Student: The target is a bacterial polymerase nucleotidyl transferase domain-containing protein.

Target sequence: MMTKTFVLNFLSSHKQLLKEKYDVEKIGLFGSYATDNQKESSDIDIIVQMPSDFDKYYDLKEFLETKLEKRVDLGLEKNLRKLIENKVKNEIIYV

Starting binder sequence: SSLLEVGRRIVERAFREAPGDEELRRLAEGFLEAMRILQEKARRGTLTRQNRRYIDFVLEKGPKDPDLVIELLSNQPEMIRRQ

Modelled complex:
Amino acid sequence: MMTKTFVLNFLSSHKQLLKEKYDVEKIGLFGSYATDNQKESSDIDIIVQMPSDFDKYYDLKEFLETKLEKRVDLGLEKNLRKLIENKVKNEIIYV
Amino acid sequence: SSLLEVGRRIVERAFREAPGDEELRRLAEGFLEAMRILQEKARRGTLTRQNRRYIDFVLEKGPKDPDLVIELLSNQPEMIRRQ
């Protein structure tokens, strides 16, 4: 089963690529994977600081889903306040 | 009609959680314009692959994260029109 450590190591090792290709300045893990409460059906919850550029956002989402072989729920950090207020507040683990 | 109706429901959901947000109102205007353009292209049979990515995104993420959808498409009407 996909683990918190595997996802964090993947994001950390790809940080330079993500910055160069998608203009990602910050990337973090939250939700069930960040708390080790994930199930096989769980989406991987990822938050990013990047431009509000649909093409880059969608390409990044597809890249992550392809490499991790899991569905990715990709959010923008600029919408972070609303995300936290509408879900269980979890500590975000930035790499 | 159906894409614009989907868009209006997304906007309604977003405002339910943040009534009176003026920035969201401006973003929603751009988003709804994008939906209108996509609906017209669908009617004319001129949707491109990129246009379909917008539609798929709206349909998949709109119910769960209306603010994200509105944000990412609010600045896209001109781009969509050219595509």

Tutor: All structures and binding changes here are computed predictions, not observations.

Student: How should the D67P mutant rank against the starting binder in predicted binding?

Tutor: Below it. Asp67, in binder helix 4, lies against the target's Lys82 and forms a salt bridge with it. Proline gives that up and only grazes target Asn79, while binder Leu68 loses contact with target Tyr57. Either the lost charge or proline's constraint on the helix could be responsible. The start remains the running best.

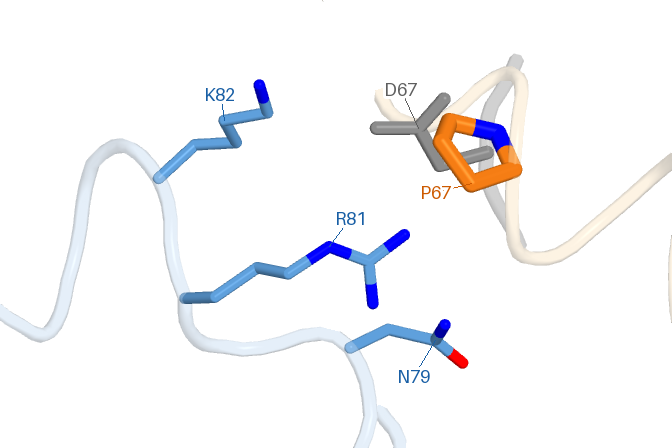
D67P near target Asn79, Arg81 and Lys82, with the old side chain gray, the new one orange and target residues blue. Each close-up shows one of several predicted models, with close polar atoms joined by dashes; the discussion ignores those that don't recur across predictions.

Student: True or false: L72Y is predicted to favor binding over the running best.

Tutor: False; it is predicted to disfavor binding. Leu72, in helix 4, nestles among target Ser52, Asp53, Phe54 and Tyr57. Tyrosine trades Asp53 for Leu76, but binder Leu68 parts from target Tyr57, and binder Glu71 loses its packing against target Ser52 and Lys78. The larger ring seems to unsettle its neighbors.

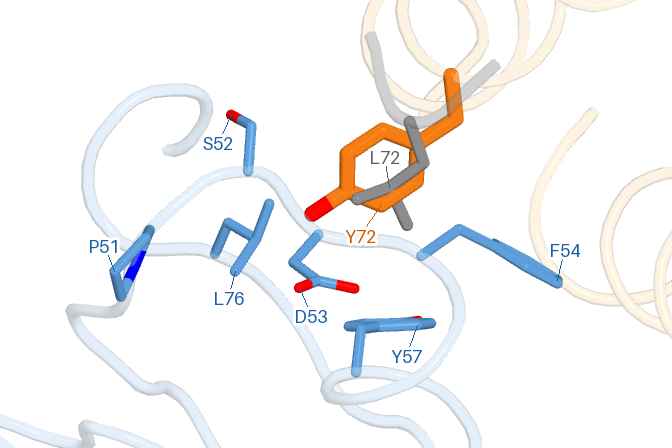
L72Y with target Ser52, Asp53, Phe54, Tyr57 and Leu76.

Student: Which is expected to bind more tightly, the E60L mutant or the running best?

Tutor: Neither; they look equivalent. Glu60, in helix 3, only brushes the target's Lys61, and leucine finds no lasting partner. Little is lost or gained, and Glu60 stays.

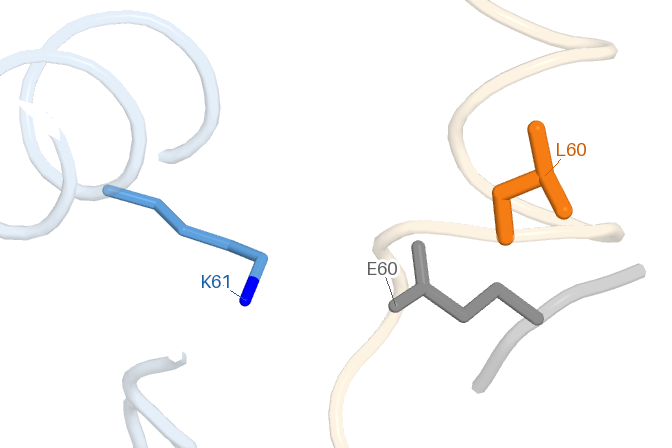
E60L with target Lys61.

Student: Does E71Y tend to improve or spoil predicted binding?

Tutor: It seems to do neither. Glu71, in helix 4, hydrogen-bonds to target Ser52 and forms a salt bridge with Lys78. Tyrosine leans on target Asn79 instead. Binder Asp67 gains a bridge to target Arg81, while binder Arg53 leaves target Phe54. These changes may cancel, and the edit is not kept.

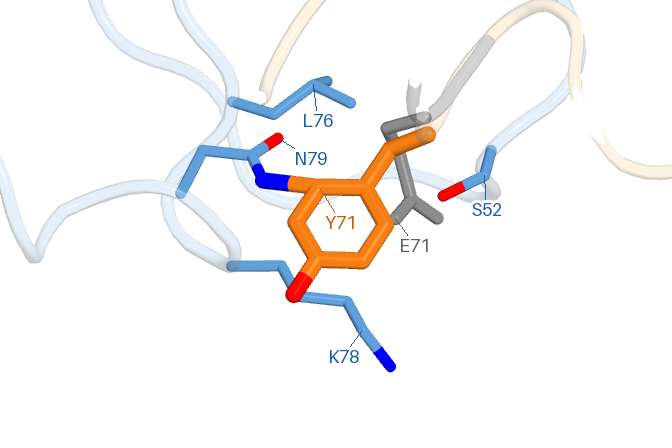
E71Y with target Ser52, Leu76, Lys78 and Asn79.

Student: Where does L27K rank against the running best in computed binding?

Tutor: Above it, so this mutant becomes the running best. Position 27 is in helix 2, and neither leucine nor lysine there stays in touch with the target. The contacts do not explain the gain.

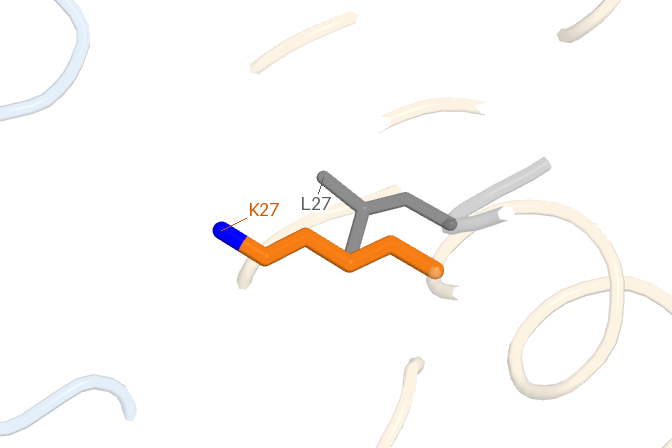
L27K, with no target residue close enough to be drawn.

Student: True or false: adding M79K would favor binding in the model.

Tutor: True. Met79, in helix 5, scarcely reaches the target's Asp55, whereas lysine forms a salt bridge with it. A positive charge on a long side chain plausibly suits this acidic patch. The running best now carries L27K and M79K.

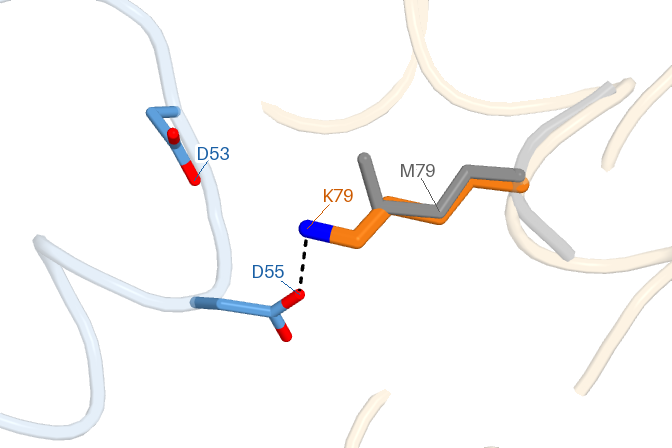
M79K with target Asp53 and Asp55.

Student: Compare L72V with the running best: which has the tighter predicted binding?

Tutor: The running best does. Its Leu72 rests against target Ser52, Phe54, Tyr57 and Leu76. Valine keeps the aromatic partners and gains a backbone-to-backbone hydrogen bond with Phe54, but no longer reaches Ser52 or Leu76. It probably underfills the site, a loss not offset by new contacts from binder Arg53 to target Glu62 and binder Phe57 to target Tyr58.

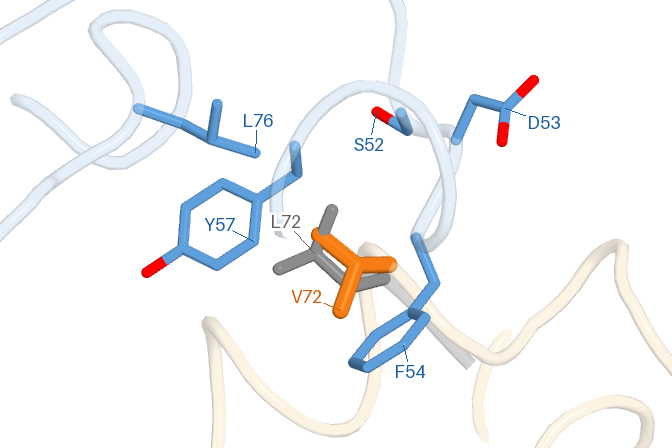
L72V with target Ser52, Phe54, Tyr57 and Leu76.

Student: Is E71D expected to improve binding or spoil it?

Tutor: Apparently neither. The shorter aspartate keeps the hydrogen bond to target Ser52 and adds one to Asn79, but loses the Lys78 salt bridge. Bridges appear from binder Arg53 to target Glu62 and binder Lys64 to target Asp73, perhaps compensating. Glu71 stays.

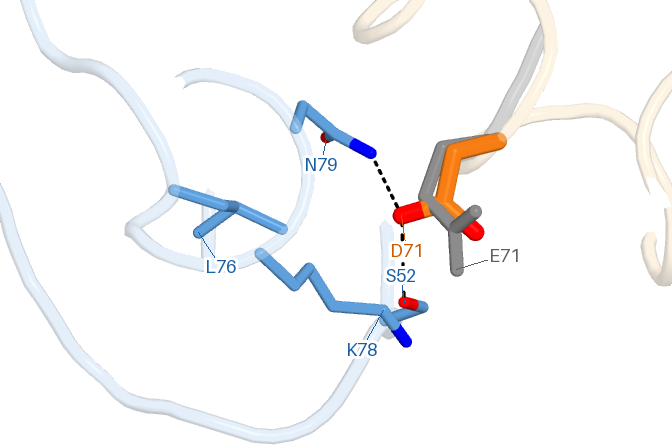
E71D with target Ser52, Lys78 and Asn79.

Student: How should L72R rank against the running best in modelled binding?

Tutor: Far below it. With arginine, no reliable bound arrangement emerges, so there are no new contacts to describe. Leucine sits among target Phe54, Tyr57 and Leu76, and burying a long, charged side chain in such nonpolar surroundings is likely to be costly.

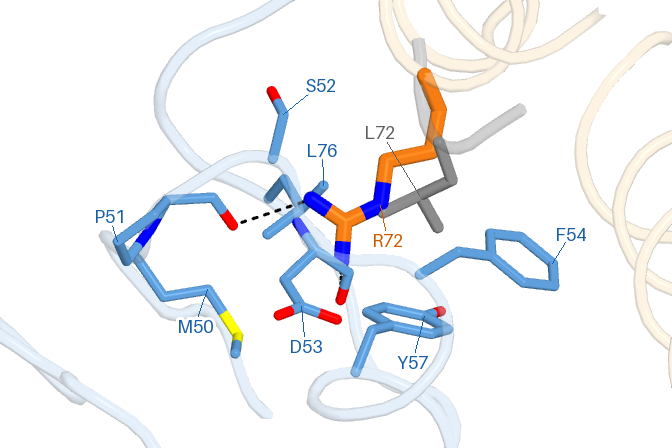
L72R with target Met50, Ser52, Phe54, Tyr57 and Leu76.

Student: True or false: E71L is predicted to favor binding over the running best.

Tutor: False; predicted binding is about the same. Leucine still touches target Ser52 but cannot make glutamate's hydrogen bond or its bridge to Lys78. Elsewhere, binder Arg53, Phe57 and Glu60 pick up target Glu62, Tyr58 and Lys61, respectively. Glu71 is retained, though its polar contacts look replaceable.

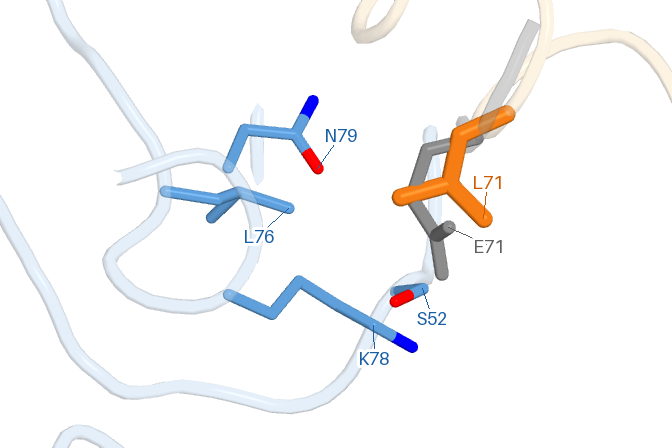
E71L with target Ser52, Leu76, Lys78 and Asn79.

Student: Between L72K and the running best, which is computed to bind more tightly?

Tutor: The running best, by a wide margin. As with arginine, the binder cannot be placed on the target with any certainty. Lysine has a hydrocarbon stem, but its charged tip presumably suits leucine's nonpolar site poorly.

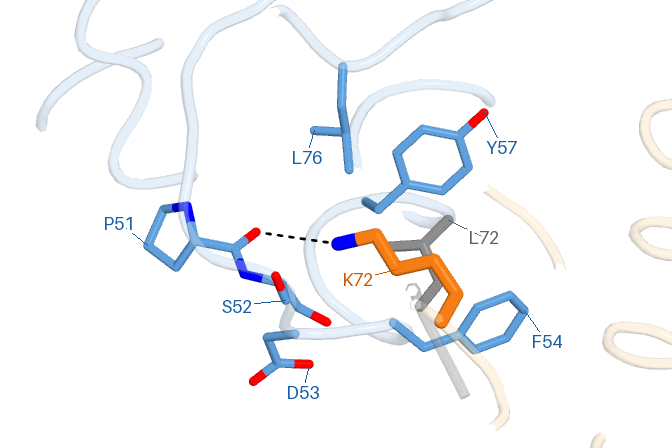
L72K with target Ser52, Asp53, Phe54, Tyr57 and Leu76.

Student: Does Y54M tend to improve or spoil modelled binding?

Tutor: It tends to improve it. The binder's Tyr54, in helix 3, lies against the target's Phe54 and hydrogen-bonds to Asp55. Methionine keeps only the Phe54 contact, and binder Gln50 also loses its bond to Asp55. However, binder Arg53 now bridges to that aspartate, and binder Asn75 hydrogen-bonds to the backbone of target Ser52. A slimmer, flexible side chain may let the surfaces settle together better. Y54M joins the running best.

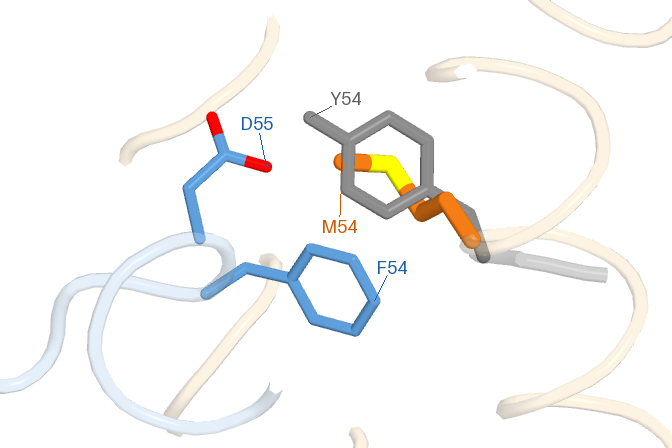
Y54M with target Phe54 and Asp55.

Student: Where does L68H rank against this running best in predicted binding?

Tutor: Far below it. Leu68, in helix 4, presses against target Tyr57 and Leu76. Histidine leaves Tyr57 and lies along Gly75, Leu76 and Asn79, hydrogen-bonding to the Leu76 backbone. Binder Lys61 gains a bond to the backbone of target Leu74, but binder Arg53 loses target Asp55. The new polar bonds seem a poor exchange for leucine's nonpolar fit.

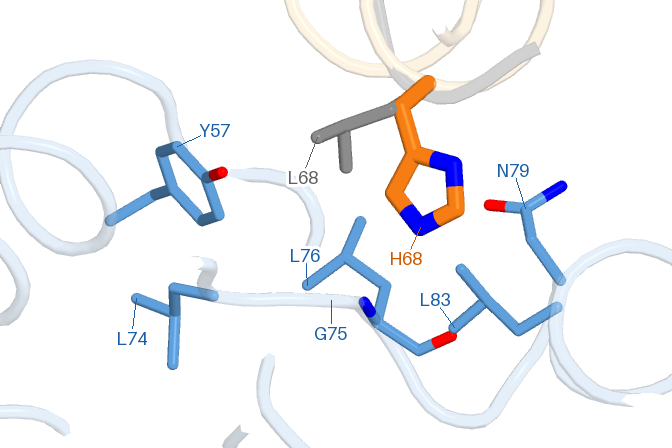
L68H with target Tyr57, Gly75, Leu76 and Asn79.

Student: True or false: L72F would favor binding in the predictions.

Tutor: False; it is predicted to disfavor binding strongly. Phenylalanine keeps leucine's partners and adds target Asp53, and binder Lys61 bonds to the backbone of target Leu74. Yet binder Arg53, Leu68 and Asn75 lose target Asp55, Tyr57 and Ser52, respectively. The ring may wedge the interface out of position, so being hydrophobic appears insufficient here.

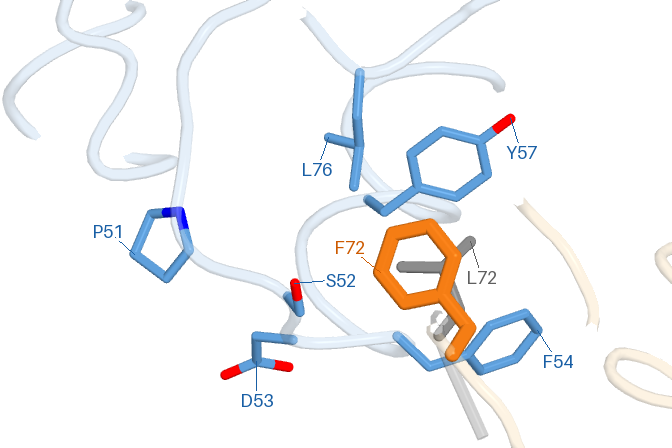
L72F with target Ser52, Asp53, Phe54, Tyr57 and Leu76.

Student: Compare L68Y with the running best: which is expected to bind more tightly?

Tutor: The running best, by far. Tyrosine touches target Gly75 and Asn79 in place of Tyr57 and Leu76. The links from binder Arg53 to target Asp55 and binder Asn75 to target Ser52 also go. Like histidine, this flat, polar ring seems unable to sit where leucine does.

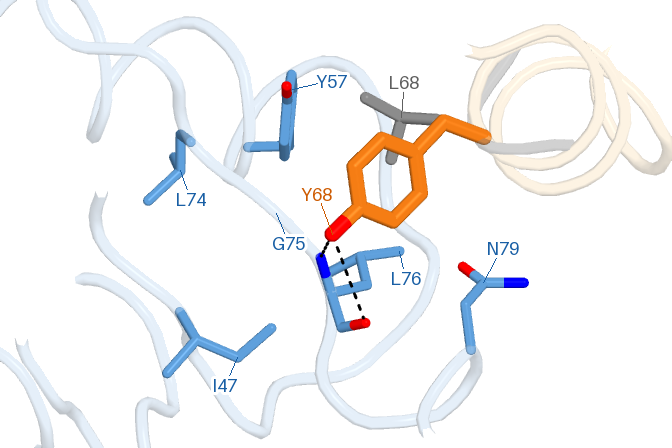
L68Y with target Tyr57, Gly75, Leu76 and Asn79.

Student: Is E17Q predicted to improve or spoil binding?

Tutor: It seems to do neither. Glu17, in helix 1, forms a salt bridge with target Lys82 in the starting design but hardly meets it in the running best. Glutamine makes no persistent contact, and there is probably little to lose. Glu17 stays.

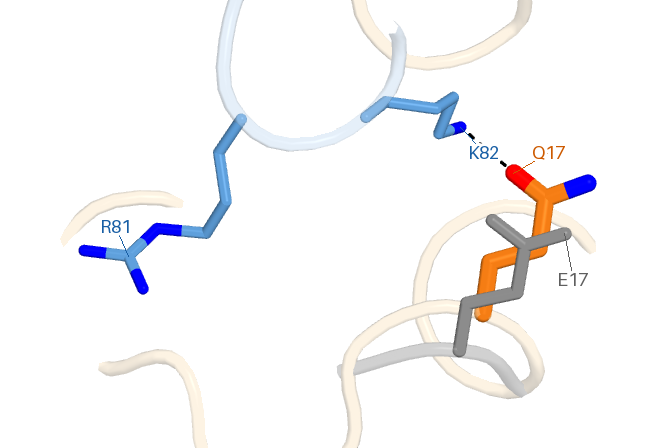
E17Q with target Arg81 and Lys82.

Student: How should D67A rank against the running best in computed binding?

Tutor: Level with it, so Asp67 stays. Here Asp67 has a backbone hydrogen bond with target Asn79, which alanine only skims. The charge looks dispensable, hinting that proline's earlier cost comes from its backbone constraint, although the two edits are made in different designs.

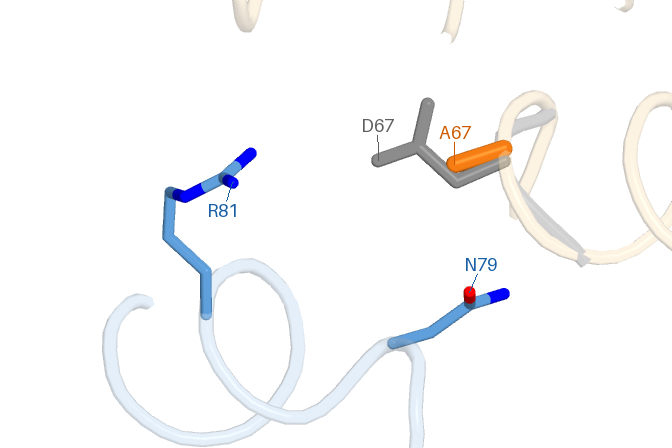
D67A with target Asn79 and Arg81.

Student: True or false: F57I is expected to favor binding over the running best.

Tutor: False; predicted binding is essentially unchanged. The binder's Phe57, in helix 3, sits against target Phe54, Tyr57 and Tyr58. Isoleucine keeps these and reaches target Lys61. Binder Glu60 and Asp67 gain contacts, while Arg53, Leu72 and Asn75 lose some. Nonpolar bulk may matter more here than an aromatic ring. Phe57 is retained.

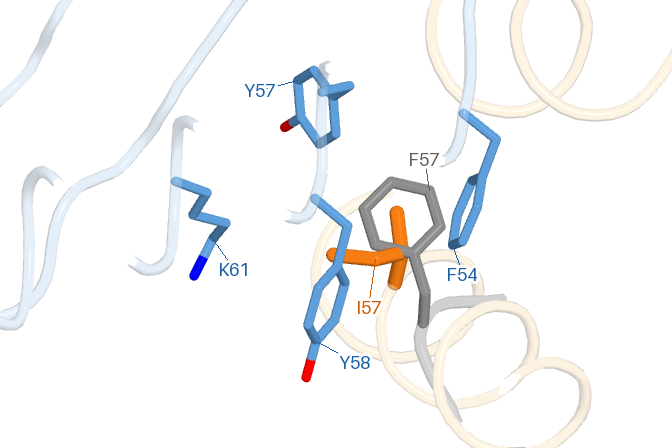
F57I with target Phe54, Tyr57, Tyr58 and Lys61.

Student: Which is modelled to bind more tightly, E17Y or the running best?

Tutor: Neither; they look alike. Glutamate's faint contact with target Lys82 disappears, and tyrosine, despite its size, finds no steady hold on the target. The position appears peripheral, and the edit is not kept.

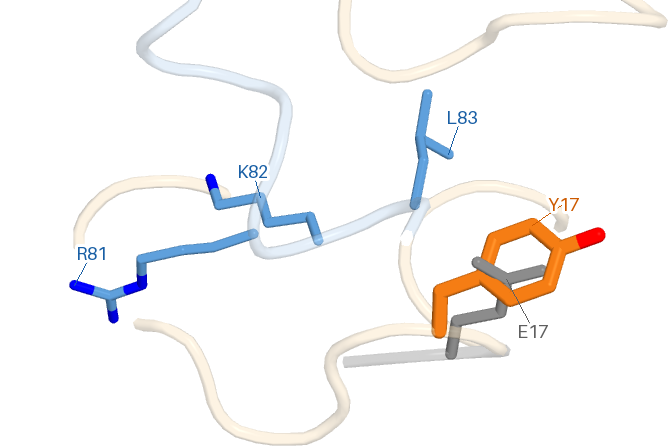
E17Y with target Arg81, Lys82 and Leu83.

Student: Which design is best overall?

Tutor: The one carrying L27K, Y54M and M79K, whose predicted binding is far better than the start's and whose interface is modelled with confidence.

Its sequence: SSLLEVGRRIVERAFREAPGDEELRRKAEGFLEAMRILQEKARRGTLTRQNRRMIDFVLEKGPKDPDLVIELLSNQPEKIRRQ

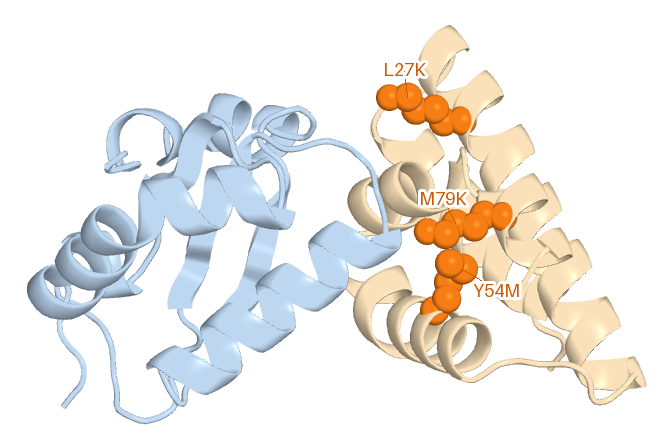
The whole final complex, with the target pale blue, the binder pale orange and the side chains changed by L27K, Y54M and M79K as orange spheres.

Student: What does this target want from a binder?

Tutor: The predictions favor a closely fitted nonpolar face, built from binder helices 3 and 4, over the target's Phe54, Tyr57, Tyr58 and Leu76. Binder positions 68 and 72 are the most demanding of those varied, and both favor leucine. Avoid polar rings at 68, and aromatic, positively charged or shorter side chains at 72. Binder position 54 favors methionine over tyrosine, while 57 accepts phenylalanine or isoleucine.

Around that core, the predictions favor positive charges facing the target's acids. Binder Lys79 pairs with target Asp55, binder Arg53 with target Asp55, Asp59 and Glu62, and binder Lys61 with target Asp73, though only Lys79 is isolated by an edit. Lysine is also favored at binder position 27, for no reason the contacts show. Binder positions 17, 60 and 71 tolerate the replacements tried, and 67 tolerates alanine, but proline is best avoided there.